Engineer: Which surface of the target does the binder cover?

Analyst: The target is an anti-sigma factor antagonist from Amycolatopsis. The binder, a small helical protein of 65 residues, lies across a mostly helical face of it. That face is mixed: acidic side chains in some places, arginines in others, and small or greasy residues between them. Structures and binding effects alike come from a prediction model and its scoring of the interface; none of it has been measured.

Engineer: Here are the two chains we start from.

Target sequence: MSQPPGSLKLETTWPQDGLAVVVVGGDLDMLTAPRLRGVLDELLARSPKAIVVDLTSVEFLGSAGLAALMRAHEQAGDVRLRIVAPAREVHRAFTVTGLDEVLALYPTREAALTAV

Starting binder sequence: PSIVERIIRLARRARRRLRRAARSPAERREYVADLVDLAEALFAEFPIDDPELRERLIRELRRVA

Predicted starting complex, target first:
């Protein structure tokens, strides 16, 4: 209750038509994940070809963040959802929960972008 | 897929994972706790209006350990 709210930085760019990149920094927890969910919902509503969620600068990825990504995956339809998870701790959050078998993970933004 | 199906799939993956690797009882409990935390976060994203069903799903996941 008395803990300070986590910080989150979100930036969306469109390096190519139909290709959105969301750069995420800081903490993805119960307090901050709703902002990521809102951004992903808005992007999915535009029906892009792909959304790259770049977690390179994420310091903490909790269950609430994982659930927001699962929500986007389930709502993606034909939109390709690609996750950049290069840090060992962040990548491990996916493998521990088994979500690496569901979500498309990439070690770098460049790899996620060229898969398009 | 429904939230029920998601939790069942999570439990099945956990069982396969635990069969593939030796883990101490403490490590198994910690792993299952992380999965329960994920399940509760999924209930926030995919709400259900049946508290008894939620409790049964959590118990099912805990039985993986």
């Amino acid at each position: 209750m008395s803990q300070p709210p986590g910080s989150l930085k979100l930036e969306t760019t469109w390096p190519q038509d139909g290709l959105a990149v969301v750069v995420v920094g800081g903490d993805l927890d119960m307090l901050t994940a709703p902002r990521l969910r809102g951004v992903l919902d808005e992007l999915l509503a535009r029906s892009p070809k792909a959304i790259v969620v770049d977690l390179t600068s994420v310091e903490f990825l909790g269950s609430a963040g994982l659930a927001a990504l699962m929500r986007a995956h389930e709502q993606a339809g034909d939109v390709r959802l690609r996750i950049v998870a290069p840090a060992r701790e962040v990548h491990r959050a996916f493998t521990v929960t088994g979500l690496d078998e569901v979500l498309a993970l990439y070690p770098t933004r460049e790899a996620a972008l060229t898969a398009v | 897929p429904s939230i029920v199906e998601r939790i069942i799939r999570l439990a099945r993956r956990a069982r396969r994972r635990l069969r593939r690797a030796a883990r101490s009882p403490a490590e198994r409990r910690e792993y299952v706790a992380d999965l329960v935390d994920l399940a509760e976060a999924l209930f926030a994203e995919f709400p259900i209006d049946d508290p008894e069903l939620r409790e049964r799903l959590i118990r099912e996941l805990r039985r993986v350990a």

How does the starting binder sit on that face?

Analyst: Two of its helices do the work. On helix 1, the binder's Arg6 pairs with the target's Glu74, Arg13 and Arg16 pair with the target's Glu101, and Arg17 hydrogen-bonds to the backbone of the target's Thr95. On helix 2, Tyr31 meets the target's Val96, Leu35 and Leu38 cover Thr97, and Leu42 lies on Ala67 and Met70. Further along, Glu45 forms salt bridges with the target's Arg37 and Arg71, and Phe46 rests on Arg71 and Glu74.

Engineer: The first substitution is Pro47Gly, in the loop after helix 2. What does it do?

Analyst: It is predicted to be advantageous, so this design becomes the reference. Neither proline nor glycine at 47 holds a steady contact with the target. The changes appear elsewhere: the binder's Ile3 now packs against the target's Glu74, Leu10 against Leu99 and Ala14 against Thr97, while Tyr31 gives up its hydrogen bond to the backbone of Val96. Glycine is more flexible than proline, which may let the helices settle differently, but the contacts alone don't prove that.

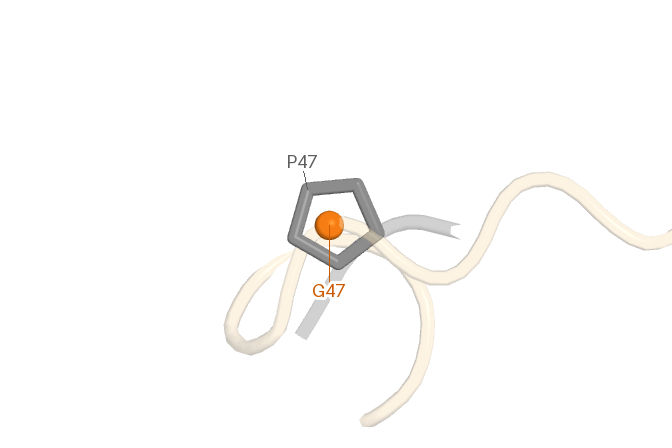
Close-up of Pro47Gly, with the old side chain in gray and the new one in orange; target residues would be blue, but none is close enough to be drawn. The close-ups each come from a single predicted structure, whose polar contacts are dashed; the description keeps to bonds found in a majority of the models.

Engineer: Next is Arg17Glu, on helix 1, which reverses the charge. How does it fare?

Analyst: This one is predicted to be damaging, and the reference stays. In the reference, Arg17 hydrogen-bonds to the backbone of the target's Thr95 and forms salt bridges with the target's Asp100 and Glu101. Glu17 keeps no steady contact, and the packing by the binder's Ile3, Leu10 and Ala14 goes too. The likely reason is charge: a negative side chain here faces a negative patch.

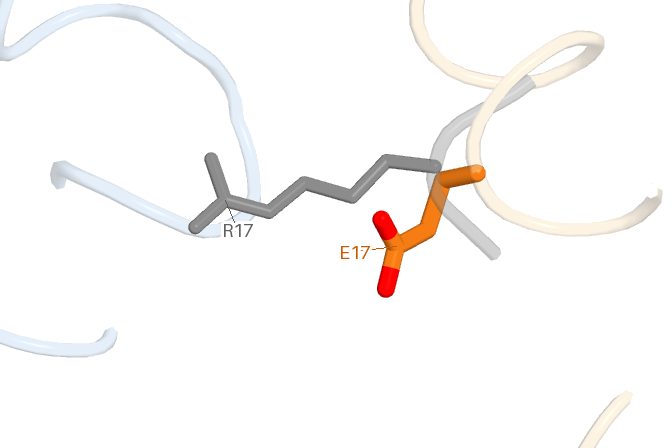
Close-up of Arg17Glu, with the old binder laid onto the new pose; no target residue is close enough to be drawn.

Engineer: What about Ile3Glu, near the start of helix 1?

Analyst: Damaging again, according to the prediction, so the reference is unchanged. Ile3 packs against the target's Glu74, and Glu3 has no steady contact at all. Putting one acid beside another probably repels where the isoleucine could at least rest.

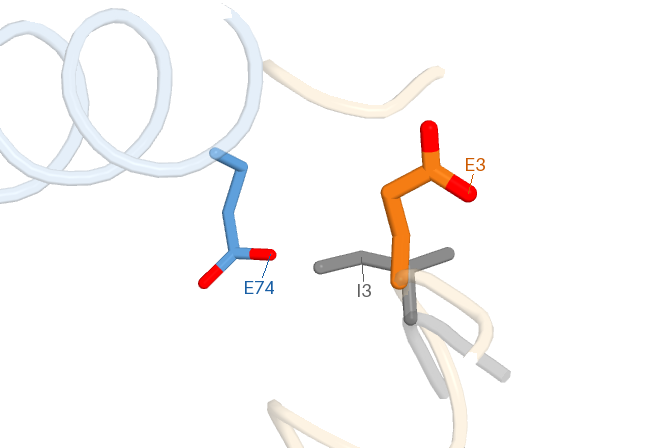
Close-up of Ile3Glu, with the target's Glu74 drawn.

Engineer: Arg13Tyr, also on helix 1, trades a charge for an aromatic ring. Does the design gain?

Analyst: No, the substitution is predicted to be damaging and isn't kept. Arg13 both packs against the target's Glu101 and forms a salt bridge with it. Tyr13 still packs there and reaches the target's Gly98 as well, and the binder's Leu38 picks up Leu99. Those extra contacts apparently don't make up for the lost salt bridge, since tyrosine has no positive charge to offer Glu101.

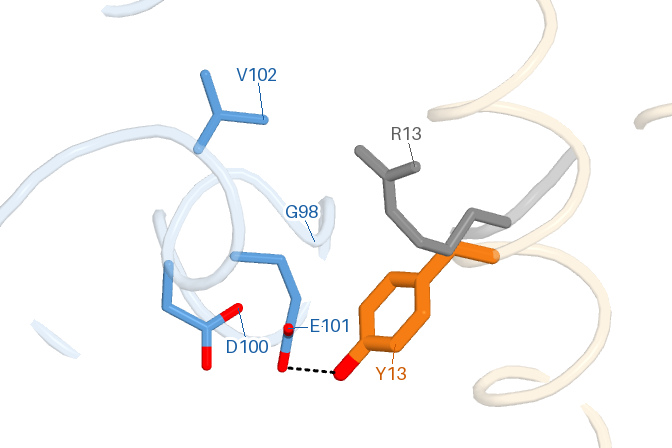
Close-up of Arg13Tyr, with the target's Gly98, Asp100, Glu101 and Val102 drawn.

Engineer: Now three substitutions at once: Ala14His/Tyr31Met/Phe46Tyr, the first on helix 1 and the others on helix 2.

Analyst: Together they are predicted to be strongly damaging, and the reference holds. There, Ala14 packs against the target's Thr97, Tyr31 hydrogen-bonds to Arg92 and packs on Arg92 and Val96, and Phe46 covers Met70, Arg71 and Glu74. For the triple variant the model can't place the binder with confidence, so its new contacts can't be read. Nor can the blame be assigned to any one of the three.

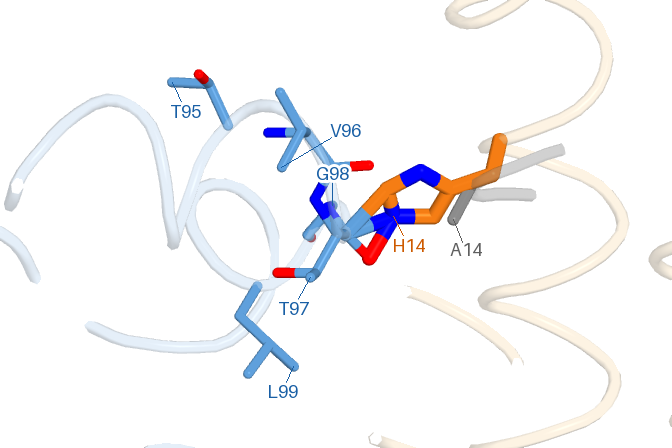
Close-up of Ala14His, with the target's Thr95, Val96, Thr97, Gly98 and Leu99 drawn.

Engineer: Take position 31 on its own, then: Tyr31Glu, on helix 2.

Analyst: That is predicted to be advantageous, and the design carrying it is the new reference. Tyr31 had a hydrogen bond to the target's Arg92; Glu31 has a salt bridge with it and still packs against Val96. Opposite charges meeting is the plausible gain. Elsewhere, the binder's Leu38 adds a contact with Leu99 while Leu35 loses the one with Thr97.

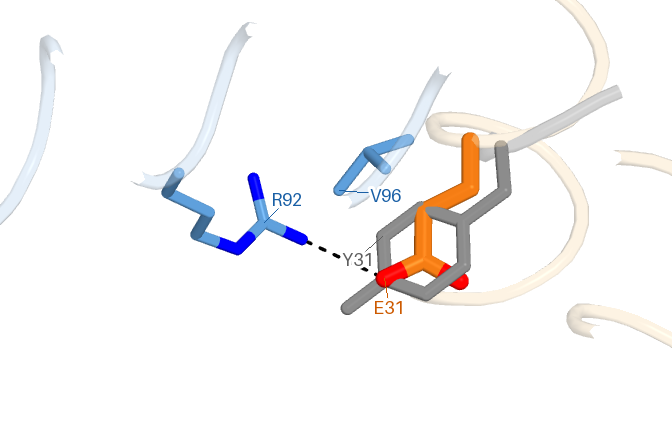
Close-up of Tyr31Glu, with the target's Arg92 and Val96 drawn.

Engineer: Leu42Gln, further along helix 2, swaps a greasy side chain for a polar one of similar length. What follows?

Analyst: The prediction is strongly damaging, so Leu42 stays in the reference. It packs on the target's Ala67 and Met70, both nonpolar. With Gln42 the model no longer settles on a trustworthy arrangement. A polar amide is presumably a poor match for that greasy spot.

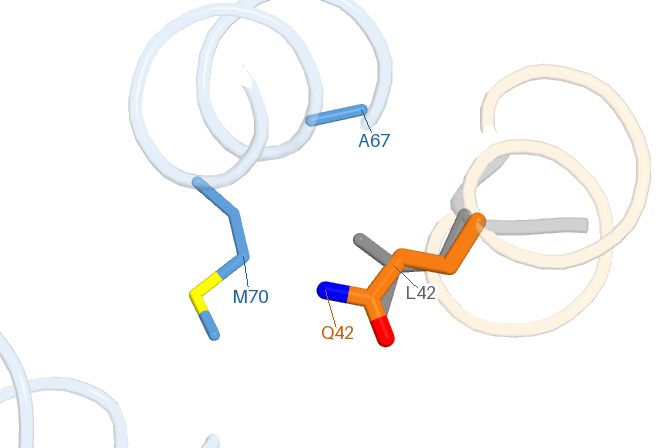
Close-up of Leu42Gln, with the target's Ala67 and Met70 drawn.

Engineer: And Leu38Ala, on the same helix, where the side chain simply shrinks?

Analyst: It is predicted to be tolerated: about level with the reference, which therefore stays as it was. Leu38 packs on the target's Leu66, Thr97 and Leu99, whereas Ala38 keeps only Thr97. The binder's Arg17 also loses its hydrogen bond to the backbone of Thr95. On contacts alone one would expect a cost, so they don't explain why the design holds level.

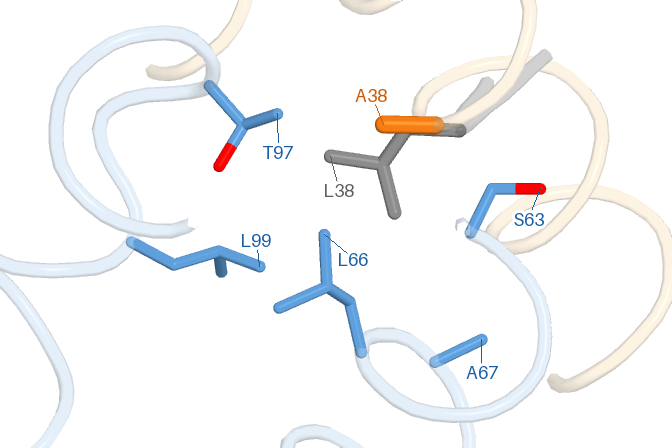
Close-up of Leu38Ala, with the target's Ser63, Leu66, Ala67, Thr97 and Leu99 drawn.

Engineer: Pro51Asp moves to helix 3. Does anything change there?

Analyst: Very little; the substitution is predicted to be tolerated, and the reference isn't replaced. Neither side chain makes a steady contact with the target, which fits a position away from the interface.

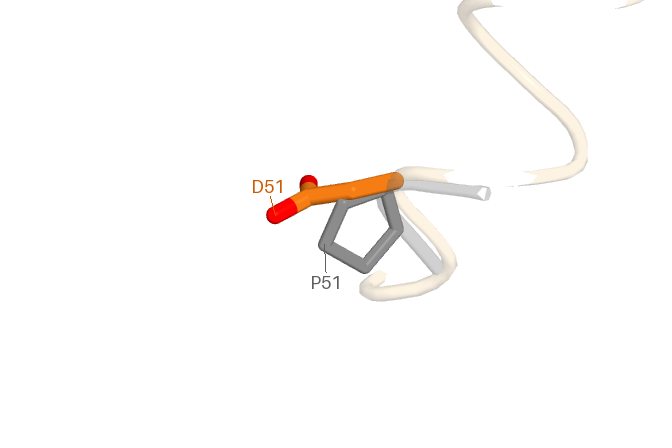
Close-up of Pro51Asp, where no target residue is close enough to be drawn.

Engineer: Another trio: Arg6Trp/Ala14Val/Phe46Tyr, two on helix 1 and one on helix 2.

Analyst: As a set they are predicted to be strongly damaging, and none is carried forward. Arg6 gives up its salt bridge with the target's Glu74, and Trp6 packs on Met70, Leu99 and Val102 instead. Ala14 packs on Thr97, while Val14 makes only marginal contact with Val96, Thr97 and Gly98. Tyr46 gains a hydrogen bond to Glu74 but loses Phe46's packing on Met70. The binder's Leu35 gains Thr97 and Leu38 gains Ala67, yet Glu31 drops its salt bridge with Arg92. Lost charge pairing may contribute, but this design can't show which substitution matters most.

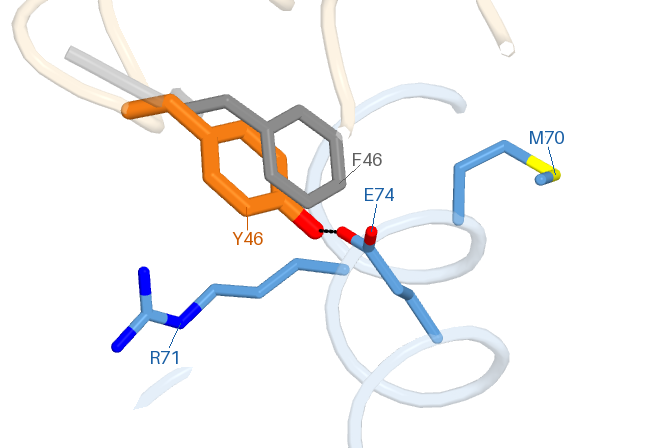
Close-up of Phe46Tyr, with the target's Met70, Arg71 and Glu74 drawn.

Engineer: Here is a milder trio: Arg17Lys/Glu31Asp/Leu38Ala. Both charges keep their sign, and the alanine at 38 returns.

Analyst: The combination is predicted to be advantageous and becomes the reference. Lys17 keeps a salt bridge with the target's Glu101, though Arg17's links to Asp100 and the Thr95 backbone are gone. Asp31 retains both the salt bridge with Arg92 and the packing on Val96, and Ala38 still touches Thr97. New contacts appear around them: the binder's Leu10 with Val102, Leu18 with Val96, and Asp34 in a salt bridge with Arg92. A slightly shifted fit could account for these, but the credit belongs to the set. Alanine at 38 was merely neutral when tried alone.

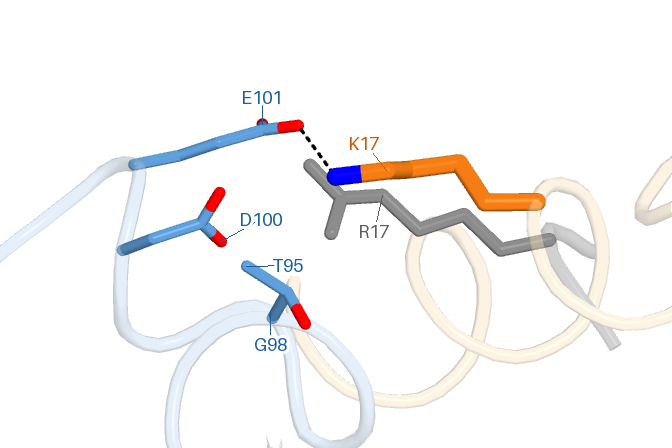
Close-up of Arg17Lys, with the target's Thr95, Gly98, Asp100 and Glu101 drawn.

Engineer: Back to position 13 on helix 1, with a bigger aromatic: Arg13Trp.

Analyst: Strongly damaging is the prediction, and Arg13 remains in the reference. It packs against the target's Glu101 and forms a salt bridge with it. The Trp13 design has no reliably placed interface to inspect. As with tyrosine here, the substitution removes the positive charge that suits Glu101, which is the likeliest reason.

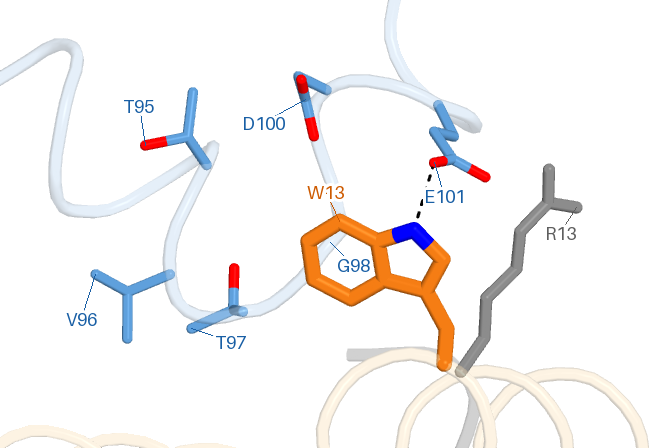
Close-up of Arg13Trp, with the target's Thr95, Val96, Thr97, Gly98, Asp100 and Glu101 drawn.

Engineer: Next, Ala14Ser/Asp31Tyr/Asp37Thr: one substitution on helix 1, two on helix 2.

Analyst: These three are predicted to be strongly damaging together, so the reference is kept. In it, Ala14 packs on the target's Thr97, Asp31 pairs with Arg92 and packs on Val96, and Asp37 has only a slight contact with Ser63. The variant's placement is too uncertain to read. Losing the negative charge opposite Arg92 may hurt, but the three effects can't be separated.

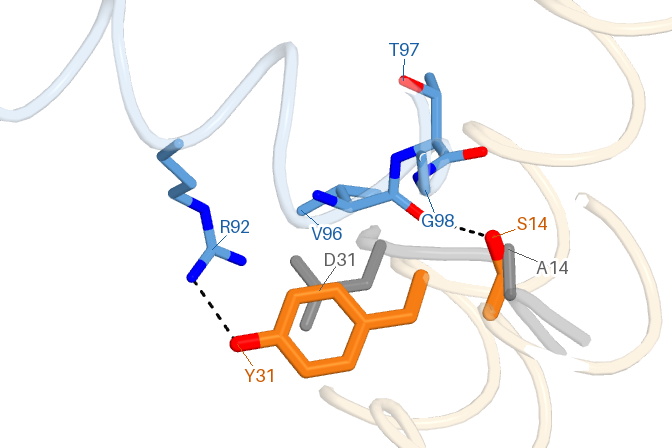
Close-up of Ala14Ser and Asp31Tyr, with the target's Arg92, Val96, Thr97 and Gly98 drawn.

Engineer: Ala14Val by itself, then. It adds only a little bulk on helix 1.

Analyst: Even so, it is predicted to be strongly damaging, and Ala14 stays. The alanine packs on the target's Thr97; with valine, the model finds no dependable placement. Here a single substitution carries the whole effect, and size is the probable cause: there seems to be little spare room at 14.

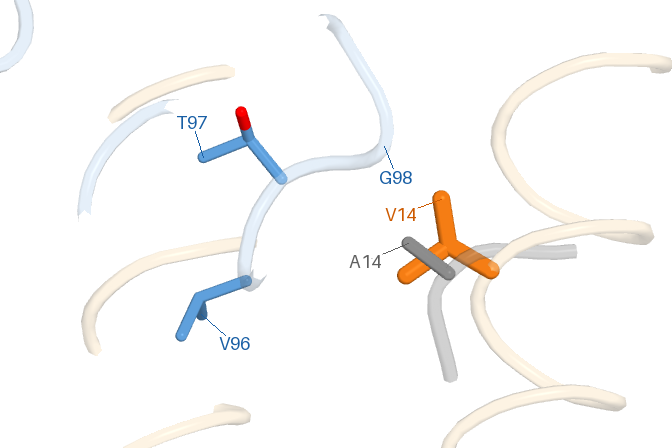
Close-up of Ala14Val, with the target's Val96, Thr97 and Gly98 drawn.

Engineer: And Asp37Ser, on helix 2?

Analyst: Predicted to be tolerated, with no real difference from the reference, which remains in place. Asp37 only grazes the target's Ser63, while at Ser37 the binder's backbone hydrogen-bonds to Ser63. That extra bond brings no visible benefit, and the contacts don't say why.

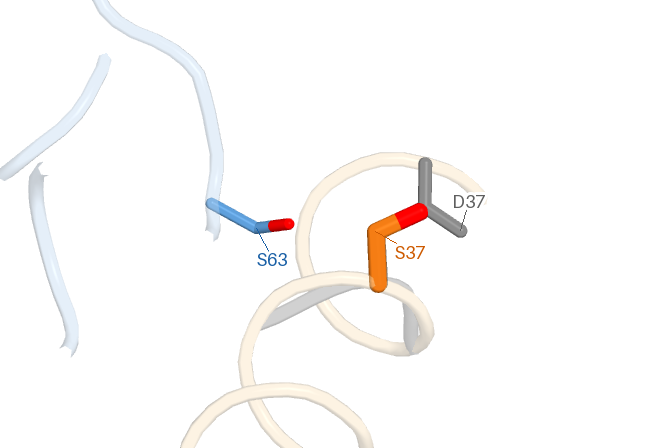
Close-up of Asp37Ser, with the target's Ser63 drawn.

Engineer: Lys17Arg restores the original residue on helix 1. Does the design notice?

Analyst: Hardly: it is predicted to be tolerated, and the reference keeps its lysine. Lys17 forms a salt bridge with the target's Glu101; Arg17 does so with both Asp100 and Glu101. Either positive side chain seems to satisfy this acidic patch.

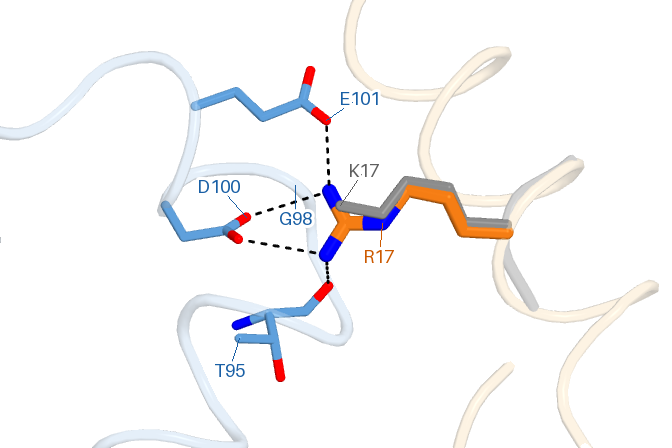
Close-up of Lys17Arg, with the target's Thr95, Gly98, Asp100 and Glu101 drawn.

Engineer: Phe46Ile, on helix 2, replaces an aromatic ring with a smaller greasy side chain. What is the verdict?

Analyst: It is predicted to be strongly damaging, and Phe46 is retained. The phenylalanine packs on the target's Met70, Arg71 and Glu74, and with isoleucine no confident interface remains. Greasiness alone is evidently not enough; the ring's size and aromatic character probably matter.

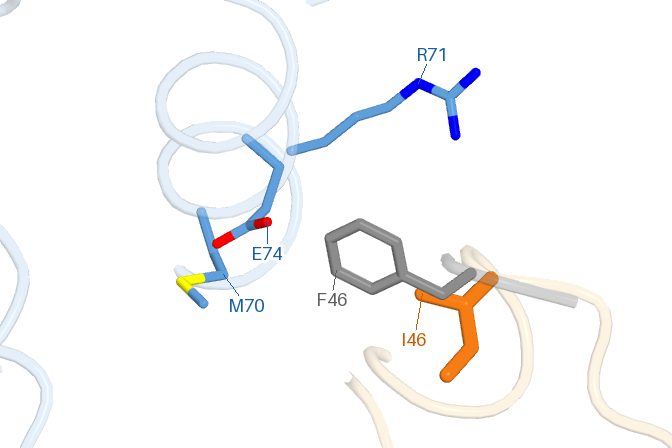
Close-up of Phe46Ile, with the variant laid onto the earlier design's pose and the target's Met70, Arg71 and Glu74 drawn.

Engineer: Which design finishes as the best?

Analyst: The one that took up Arg17Lys/Glu31Asp/Leu38Ala. Relative to the start it carries Arg17Lys, Tyr31Asp, Leu38Ala and Pro47Gly, and it is predicted to bind far better than the starting design.

Final binder sequence: PSIVERIIRLARRARRKLRRAARSPAERREDVADLVDAAEALFAEFGIDDPELRERLIRELRRVA

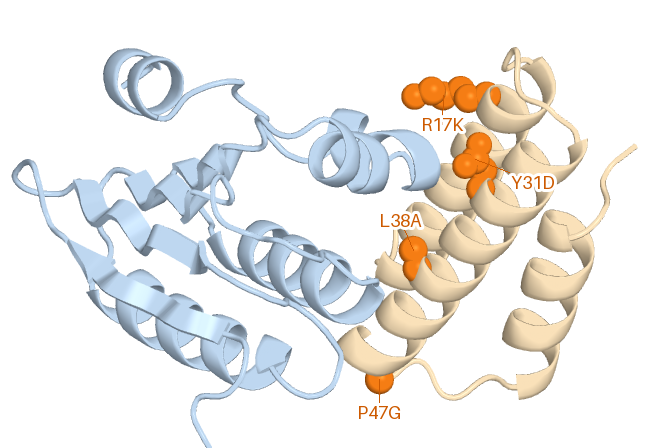
The whole final complex, with the target in pale blue, the binder in pale orange, and the side chains that differ from the start as orange spheres.

Engineer: So what does this target want from a binder?

Analyst: The predictions favor matching its charges first. Helix 1 should present positive side chains to the target's acids: arginine at 13, facing Glu101, and arginine or lysine at 17. Acids at 3 and 17 are disfavored, as are aromatics at 13. Arg6 pairs with Glu74, but it was replaced only within a trio, so its own weight is unknown.

Helix 2 should do the opposite and offer acids to the target's arginines. Glutamate at 31 beats tyrosine opposite Arg92, and aspartate also works there within the best design. Glu45, which was never varied, bridges Arg37 and Arg71.

Between the charges, the predictions favor a close greasy fit: leucine at 42 over Ala67 and Met70, and phenylalanine at 46. Tyrosine at 46 appeared only in failing trios, so its own effect is unsettled. Position 14 should stay alanine, because valine alone is strongly disfavored; histidine and serine were seen only in combinations.

Other places are more forgiving. Alanine serves at 38, and 37 and 51 accept the changes tried. Glycine at 47 helps without touching the target, a reminder that a loop can matter through the helices it connects. One blemish remains: the binder's Arg23 sits near the target's Arg92, like charge against like, and no substitution there has been tried.